The target is the addiction module toxin RelE from Flavobacteriaceae.

Target sequence: MKFYFQKPFIKEVKKLLKKESYKDCEEAIIENLFLAEPEEIFEKCAASRLNTSSDNPFAKIRINSSSKGKGKSSSYRLYLMVFKVKGKMYFAYLHPKTGVYGKQSLNASERKEVVKTLIKNIKENNFEEVSLNDNKDKIIFNEGKKEVF

Starting minibinder sequence: MAFKNISPEHRKQYDDLIEILDRMPDNDEPVPVSPSILGSIDYKNLSLPDVIDLFAEIVEEILSQ

Here is the predicted structure of the unmutated complex.
């Protein structure tokens, strides 16, 4: 499984990580995508897809961090494009459900804008391959091995 | 980089999808598409899910090079 980030996605997560209530955002991404079994991710994304292709779902999934105690109130919504056969995931957008940057959901205009941004960045080849560091607690760029966040 | 090369033909297909999205109303209604766009396929009215499916097909073609 290979993972790819675009700059708008990175910028949004960096913005969230500046707030105490969202300090677990990177951990939520790691636990639910990077450490999860690929088949479980594919099934989740296919089930929640916003398009019709089951092999190439554009999905909205709920992710949570295990470090948030017993409550699940600080959840995030992740939008990603998945290519099952190629084993590739392109991260498009993320928002929390609650707090200062919280959203219940994206409206039609916002969803269209997420898709348009994704297409533009794919067209311009503006995605960077990412992976976990050796300790599996930080996301790094494959080129240069620097922390993304 | 995620891709080696994106051909002029694939770049045009992406530009066509972006143009369709730019014409799409904020109420999720499908938009009419000219038969000359995307190689005169069966898509007379495209919704957002249709655009995403077409986009994914183009990415699969690029990844198969």
């Amino acid at each position: 499984m290979k993972f790819y980030f675009q700059k708008p996605f990175i910028k949004e997560v960096k913005k969230l990580l500046k707030k105490e209530s969202y300090k677990d955002c990177e951990e939520a991404i790691i636990e639910n995508l990077f450490l999860a079994e690929p088949e479980e991710i594919f099934e989740k994304c296919a089930a929640s897809r916003l398009n019709t292709s089951s092999d190439n779902p554009f999905a909205k999934i709920r992710i949570n961090s295990s470090s948030k105690g017993k409550g699940k109130s600080s959840s995030y919504r992740l939008y990603l494009m998945v290519f099952k056969v190629k084993g590739k995931m392109y991260f498009a957008y993320l928002h929390p459900k609650t707090g200062v940057y919280g959203k219940q959901s994206l409206n039609a205009s916002e969803r269209k804008e997420v898709v348009k941004t994704l297409i533009k960045n794919i067209k311009e080849n503006n995605f960077e391959e990412v992976s976990l560091n050796d300790n599996k607690d930080k996301i790094i760029f494959n080129e240069g091995k620097k922390e993304v966040f | 980089m995620a891709f080696k090369n994106i051909s002029p033909e694939h770049r045009k297909q992406y530009d066509d999808l972006i143009e369709i999205l730019d014409r799409m109303p904020d109420n999720d209604e499908p938009v009419p598409v000219s038969p000359s766009i995307l190689g005169s396929i069966d898509y007379k009215n495209l919704s957002l899910p249709d655009v995403i499916d077409l986009f994914a097909e183009i990415v699969e073609e690029i990844l198969s090079q």

All structures and binding outcomes here are computed predictions, not measurements.

## Trial 1: Asp28, Pro49, Glu60

The Asp28→Trp/Pro49→Leu/Glu60→Gln variant is predicted to be a much weaker binder than the starting design. Two binder salt bridges disappear, from loop residue Asp28 to target Arg111 and from Glu60 in helix 2 to target Lys86. Binder Ser64 also loses its hydrogen bond to that lysine, while Leu49 settles against target Asn51. Removing two acids from a basic surface may explain the drop, though the changes are not tested separately. None is kept.

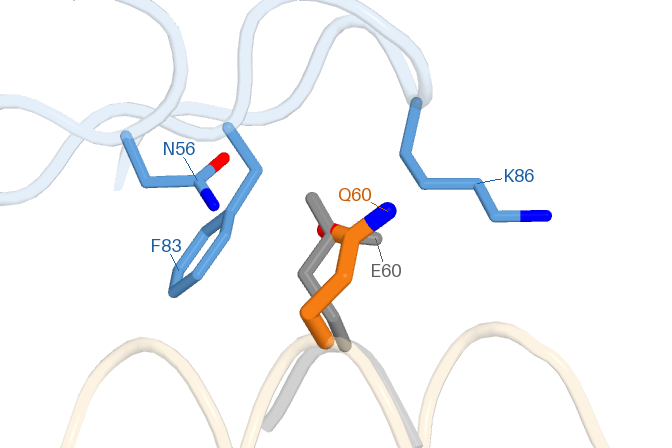
Glu60→Gln beside target Asn56, Phe83 and Lys86, with the old side chain gray, the new one orange and target residues blue. Here and below, any dashes link polar atoms that lie close in one sampled model; a bond that most other predictions lack is treated as absent in the text.

## Trial 2: Arg11, Asp26, Val51

The Arg11→His/Asp26→Glu/Val51→Phe variant's predicted engagement with the target fades sharply. In the binder's loop, Glu26 keeps the aspartate's charge and its contact with target Ser109, but not its salt bridge to target Lys112. On the helices, His11 meets target Lys123 and Phe51 meets target Val115 and Ile119, where the old side chains made little contact. Binder Leu48 and Phe55 each lose some packing, so the new phenylalanine may crowd its neighbours. The starting design stays.

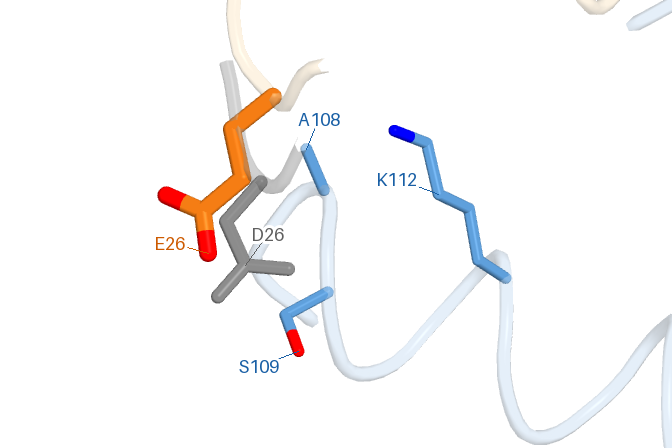
Asp26→Glu with target Ala108, Ser109 and Lys112.

## Trial 3: Asp22

In the presence of Asp22→Phe, modelled binding appears greatly diminished. Asp22, in binder helix 1, forms a salt bridge with target Lys116, which the uncharged ring only grazes. Some contacts at the binder's N-terminus also go. As the sole change, it suggests that this position needs charge pairing more than hydrophobic bulk, and Asp22 is retained.

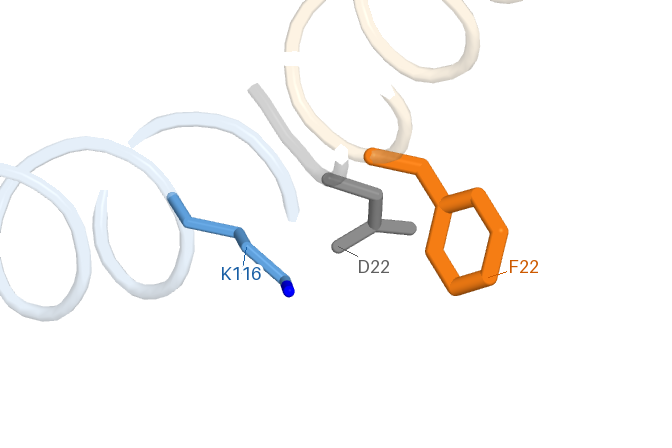
Asp22→Phe beside target Lys116.

## Trial 4: Ser64

With Ser64→Leu installed, the design is expected to be an inferior binder. At the end of binder helix 2, serine hydrogen-bonds to target Lys86. Leucine lies against that lysine but has no hydroxyl to accept the bond, and binder Ala2 also loses its backbone hydrogen bond to target Asn125. A polar side chain seems to suit this helix end better. The change is dropped.

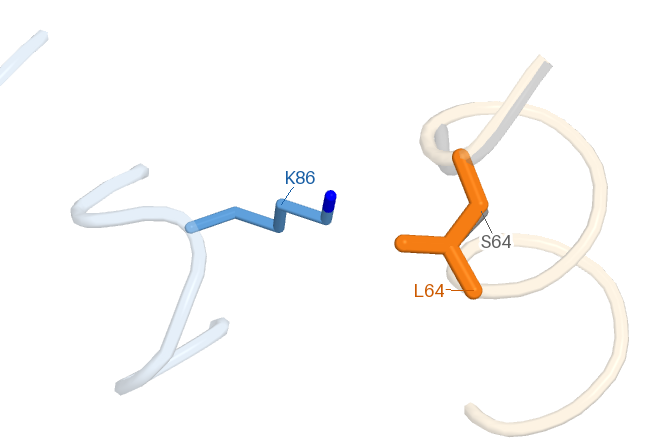
Ser64→Leu beside target Lys86.

## Trial 5: Asp28

The Asp28→Glu variant is about the same as the starting design in predicted binding. The longer acid preserves the binder loop's salt bridge to target Arg111 and also touches target Ala108. This position apparently accepts either acid, with no evident benefit from the extra contact, so Asp28 remains.

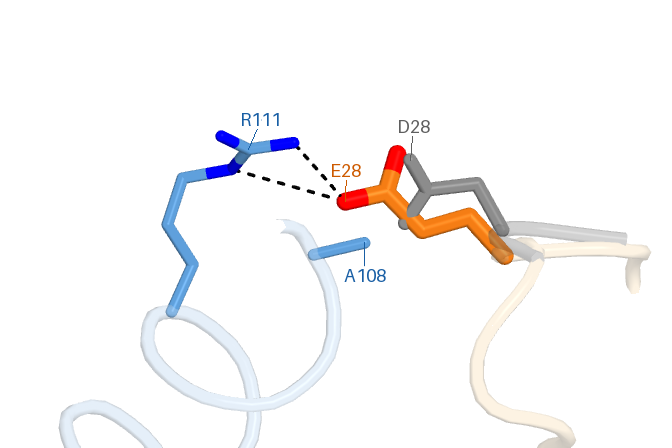
Asp28→Glu with target Ala108 and Arg111.

## Trial 6: Asp15, Leu21, Asp28

The Asp15→Glu/Leu21→Phe/Asp28→Glu variant's engagement with the target is predicted to fall steeply. Glu28 is neutral alone, which points to the changes in binder helix 1. Glu15 loses the salt bridge that aspartate makes with target Lys123, while Phe21 adds target Lys112 to leucine's partners, target Val115 and Lys116. The lost bridge, the bulkier ring or both could be responsible. Nothing is carried forward.

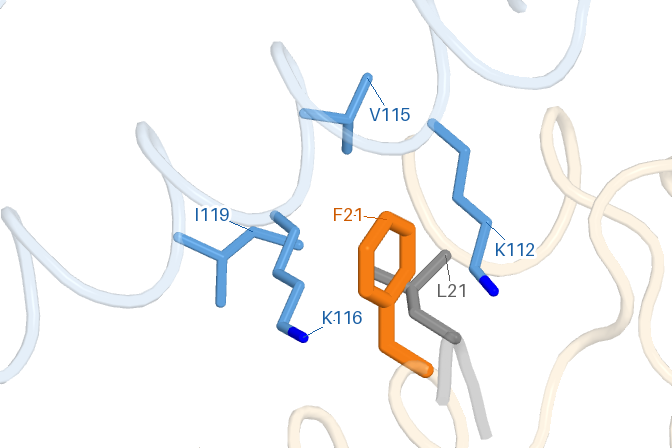
Leu21→Phe among target Lys112, Val115, Lys116 and Ile119.

## Trial 7: Pro25

In the presence of Pro25→Asp, computed binding appears diminished. Proline in this binder loop only brushes target Lys112, whereas Asp25 hydrogen-bonds to it through the backbone. Binder Ala2 loses contact with target Tyr4. These contacts do not clearly explain the decline; proline's rigidity may help shape the loop. The starting design remains the best design so far.

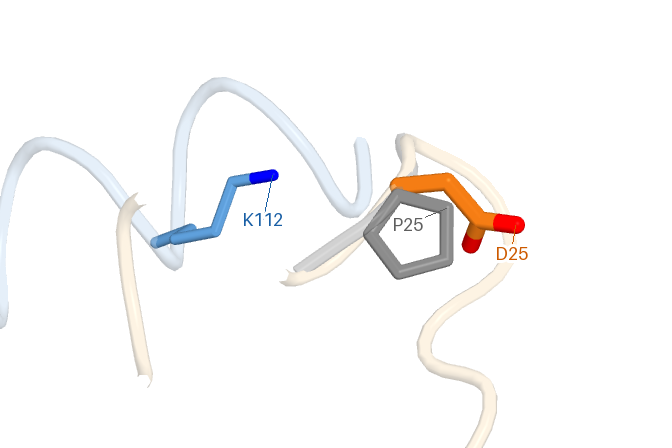
Pro25→Asp beside target Lys112.

## Trial 8: Leu63

With Leu63→Glu installed, the design is expected to be a superior binder. Near the end of binder helix 2, leucine rests against target Lys86 and Lys88 without balancing their charges. Glutamate stays against Lys88 and forms a salt bridge with it. The gain comes despite lost contacts at binder Ala2 and Phe3, suggesting that this basic patch prefers a polar partner. Glu63 is carried forward in the new best design so far.

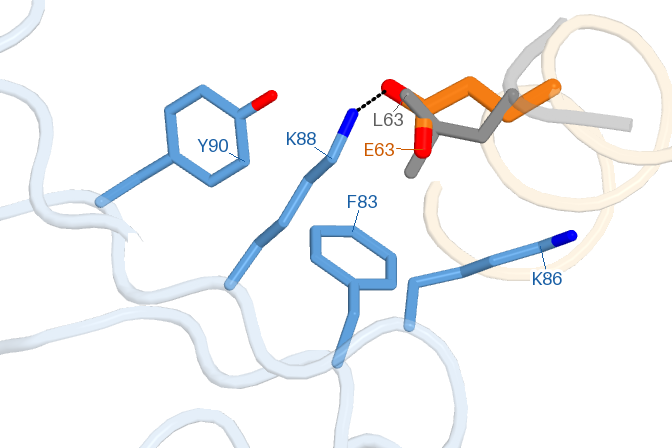
Leu63→Glu with target Phe83, Lys86, Lys88 and Tyr90.

## Trial 9: Met1, Tyr14, Ser64

The Met1→Ser/Tyr14→Phe/Ser64→Asp variant is predicted to be a stronger binder than the best design so far. Glancing contacts at both ends of the binder become specific: Ser1 hydrogen-bonds to target Asn125, and Asp64 forms a salt bridge with target Lys86. In helix 1, Phe14 covers target Ile119 and Lys123 as tyrosine does. Binder Phe3 also regains contact with target Ile122. The new polar bonds plausibly help, but no single change can be credited. All three are kept.

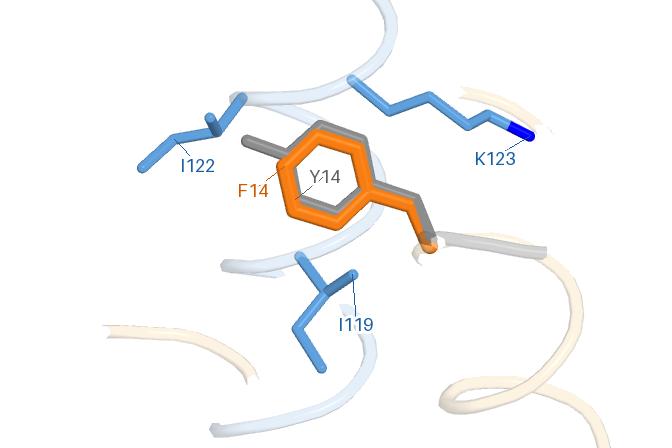
Tyr14→Phe against target Ile119, Ile122 and Lys123.

## Trial 10: Met24, Pro25, Phe55

The Met24→Trp/Pro25→Glu/Phe55→Tyr variant's modelled engagement with the target weakens greatly. The binder loop loses its backbone hydrogen bonds and the Asp26 salt bridge to target Lys112, and Glu25 brings a like charge near target Glu113. In helix 2, Tyr55 keeps phenylalanine's contacts but carries a hydroxyl into nonpolar surroundings. Loop disruption, repulsion and the cost of burying that hydroxyl could each contribute. The changes are discarded.

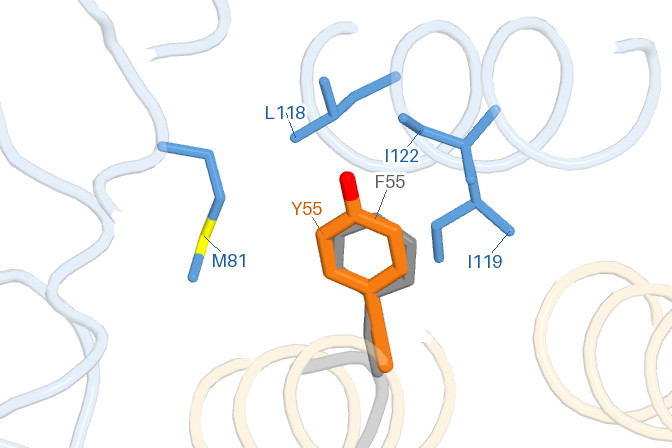
Phe55→Tyr among target Met81, Leu118, Ile119 and Ile122.

## Trial 11: Ile18, Met24, Asp53

In the presence of Ile18→Leu/Met24→Gln/Asp53→Glu, predicted binding appears essentially unaffected. Leu18 in helix 1 keeps isoleucine's contacts with target Lys116, Ile119 and Lys120. Glu53 in helix 2 still hydrogen-bonds to target Asn51 and the backbone of target Thr52 and Ser53. Binder residues 24 to 26 largely release target Lys112, salt bridge included, but binder Leu21 gains packing and a backbone hydrogen bond there, perhaps compensating. The variant is not adopted.

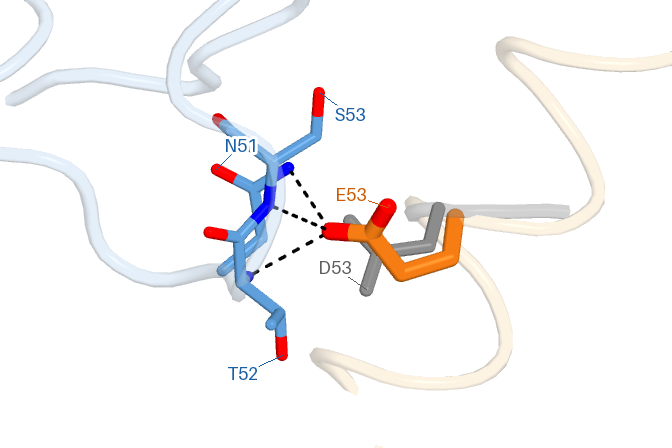
Asp53→Glu with target Asn51, Thr52 and Ser53.

## Trial 12: Asp53, Glu60, Asp64

With Asp53→Asn/Glu60→Arg/Asp64→Glu installed, the design is expected to be a roughly equivalent binder. Along binder helix 2, Asn53 retains hydrogen bonds to target Asn51 and Thr52, suggesting that charge is not essential there. Arg60, however, hardly reaches glutamate's partners, target Asn56 and Phe83, and Glu64 gives up the salt bridge to target Lys86. Binder Leu17 gains contact with target Ile119, but it is unclear why the losses cost so little. None of the changes is kept.

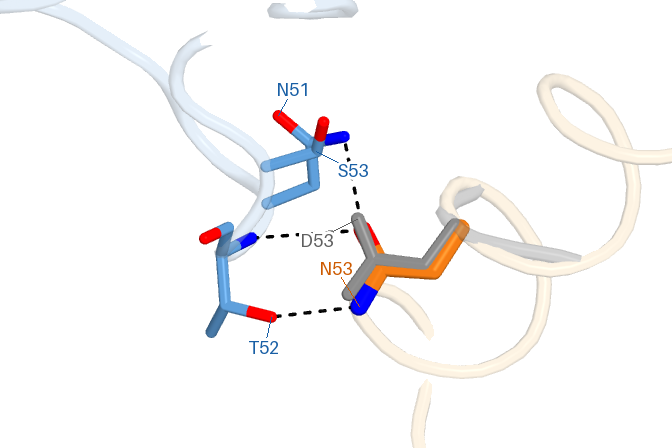
Asp53→Asn with target Asn51, Thr52 and Ser53.

## Trial 13: Asp28, Phe55, Glu63

The Asp28→Glu/Phe55→Leu/Glu63→Gln variant is predicted to bind about as well as the best design so far. Binder Glu28 again pairs with target Arg111. Leu55 reaches the same hydrophobic target residues as phenylalanine, so an aromatic ring seems dispensable. Gln63 trades the salt bridge with target Lys88 for a hydrogen bond to target Tyr90 and packing against target Phe83, possibly an even exchange. The changes are set aside.

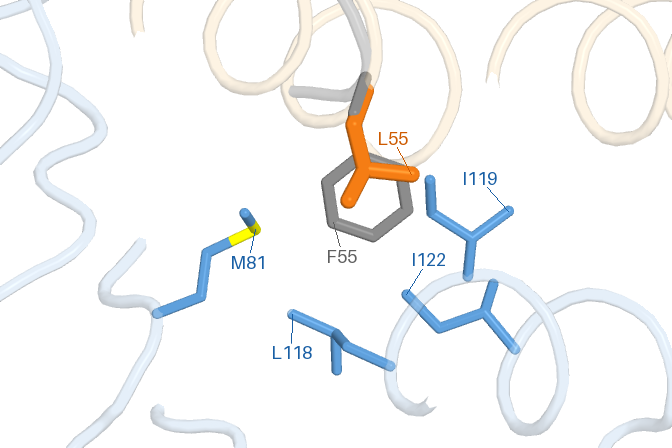
Phe55→Leu among target Met81, Leu118, Ile119 and Ile122.

## Trial 14: Ser34

The Ser34→Lys variant's computed engagement with the target remains steady. Neither side chain makes lasting contact with the target from this binder loop position, which probably explains the tolerance. New contacts from binder Ala2 and Phe3 to target Phe127 and Tyr90 bring no evident gain. Ser34 stays.

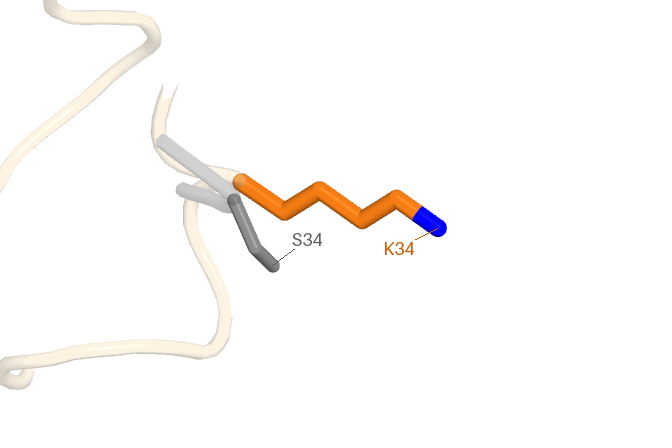
Ser34→Lys, with no target residue near enough to draw.

## Trial 15: Leu48, Pro49, Glu63

In the presence of Leu48→Phe/Pro49→Ala/Glu63→Tyr, modelled binding appears largely unchanged. Early in binder helix 2, Phe48 keeps leucine's contacts with target Arg111, Lys112 and Val115, and Ala49 replaces proline against target Asn51. Tyr63 loses the salt bridge to target Lys88 but hydrogen-bonds to target Tyr90, as glutamine does, suggesting that several polar groups can serve here. The best design so far stands.

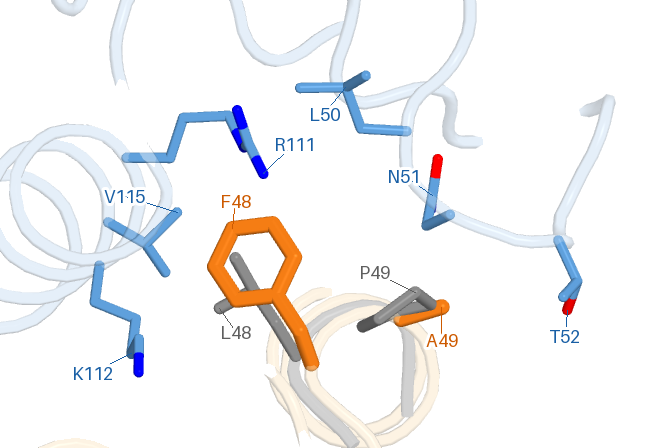
Leu48→Phe/Pro49→Ala with target Leu50, Asn51, Thr52, Arg111, Lys112 and Val115.

## Trial 16: Leu48, Val51, Ile52

With Leu48→Ile/Val51→Gly/Ile52→His installed, the design is expected to be a far inferior binder. The variant cannot be placed reliably on the target, so its contacts are unknown. Beforehand, binder Leu48 and Ile52 both touch target Val115, and Ile52 also meets target Asn51 and Phe58. Polar histidine may fit this largely hydrophobic spot poorly, and flexible glycine may destabilize helix 2. The changes are rejected.

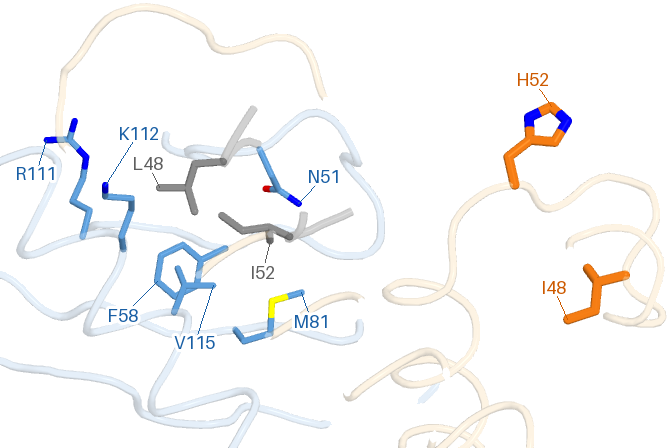
Ile52→His/Leu48→Ile laid onto the earlier design's pose, with target Asn51, Phe58, Met81, Arg111, Lys112 and Val115.

## Trial 17: Ile6

The Ile6→Leu variant is essentially no different from the best design so far in predicted binding. Both isomers lie against target Lys123 from the binder's N-terminal loop, so branching seems to matter little. Elsewhere, binder Leu17 gains packing while Arg11 and Glu63 lose some. Ile6 is retained.

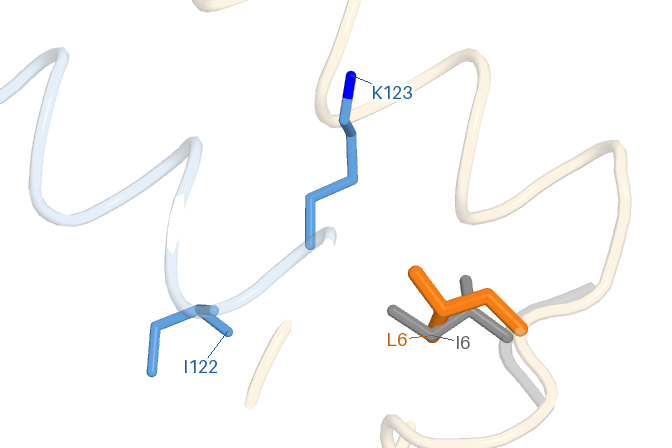
Ile6→Leu beside target Ile122 and Lys123.

## Trial 18: Asp26, Phe55, Ala56

The Asp26→Arg/Phe55→Lys/Ala56→Val variant's predicted engagement with the target fades drastically. No dependable bound structure emerges, so any explanation rests on the earlier contacts. Binder Arg26 would put a like charge beside target Lys112, Lys55 would bury a charge in phenylalanine's hydrophobic pocket, and Val56 would add bulk against target Asn56. Their effects cannot be separated, and none is kept.

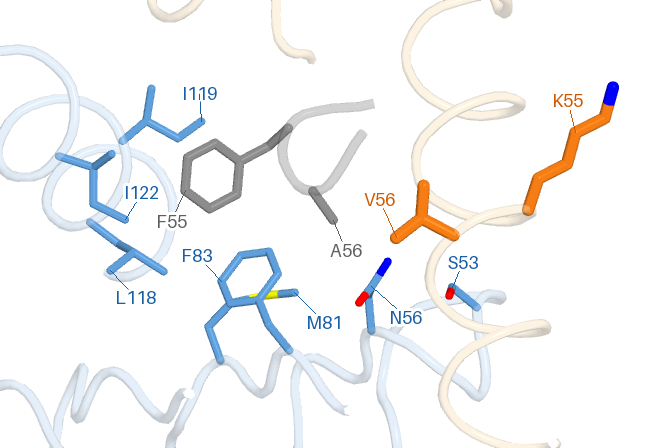
Phe55→Lys/Ala56→Val laid onto the earlier design's pose, with target Ser53, Asn56, Met81, Phe83, Leu118, Ile119 and Ile122.

## What the predictions favor

The best design overall comes from trial 9 and carries Met1→Ser/Tyr14→Phe/Leu63→Glu/Ser64→Asp.

Final sequence: SAFKNISPEHRKQFDDLIEILDRMPDNDEPVPVSPSILGSIDYKNLSLPDVIDLFAEIVEEIEDQ

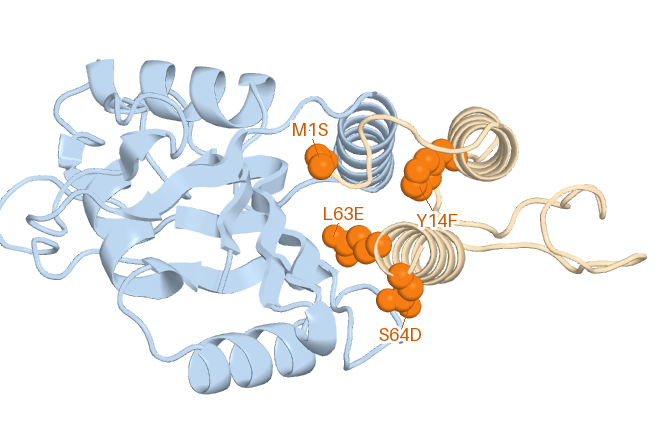
The final complex, with the target pale blue, the binder pale orange and side chains that differ from the start as orange spheres.

The predictions favor a hydrophobic center with a polar, mostly acidic rim. Binder Phe14, Ile18, Leu21, Leu48, Ile52 and Phe55 cover the target helix around Val115 and Ile119. Position 55 also reaches target Met81, Leu118 and Ile122, and suits phenylalanine or leucine.

On the rim, binder Asp15, Asp22, Asp26 and Asp28 pair with target Lys123, Lys116, Lys112 and Arg111, respectively. The evidence is clearest for Asp22, while position 28 takes either acid. Binder position 53 suits a hydrogen-bonding partner for target Asn51 and Thr52. Near target Lys86 and Lys88, polar residues at binder positions 63 and 64 are favored over leucine, although neither salt bridge appears indispensable.

The single changes to avoid are phenylalanine at binder position 22, aspartate at 25 and leucine at 64. Combined changes argue, less directly, against polar or charged groups at 52 and 55, glycine or a bulky ring at 51, and removing the acids at 28 and 60 together.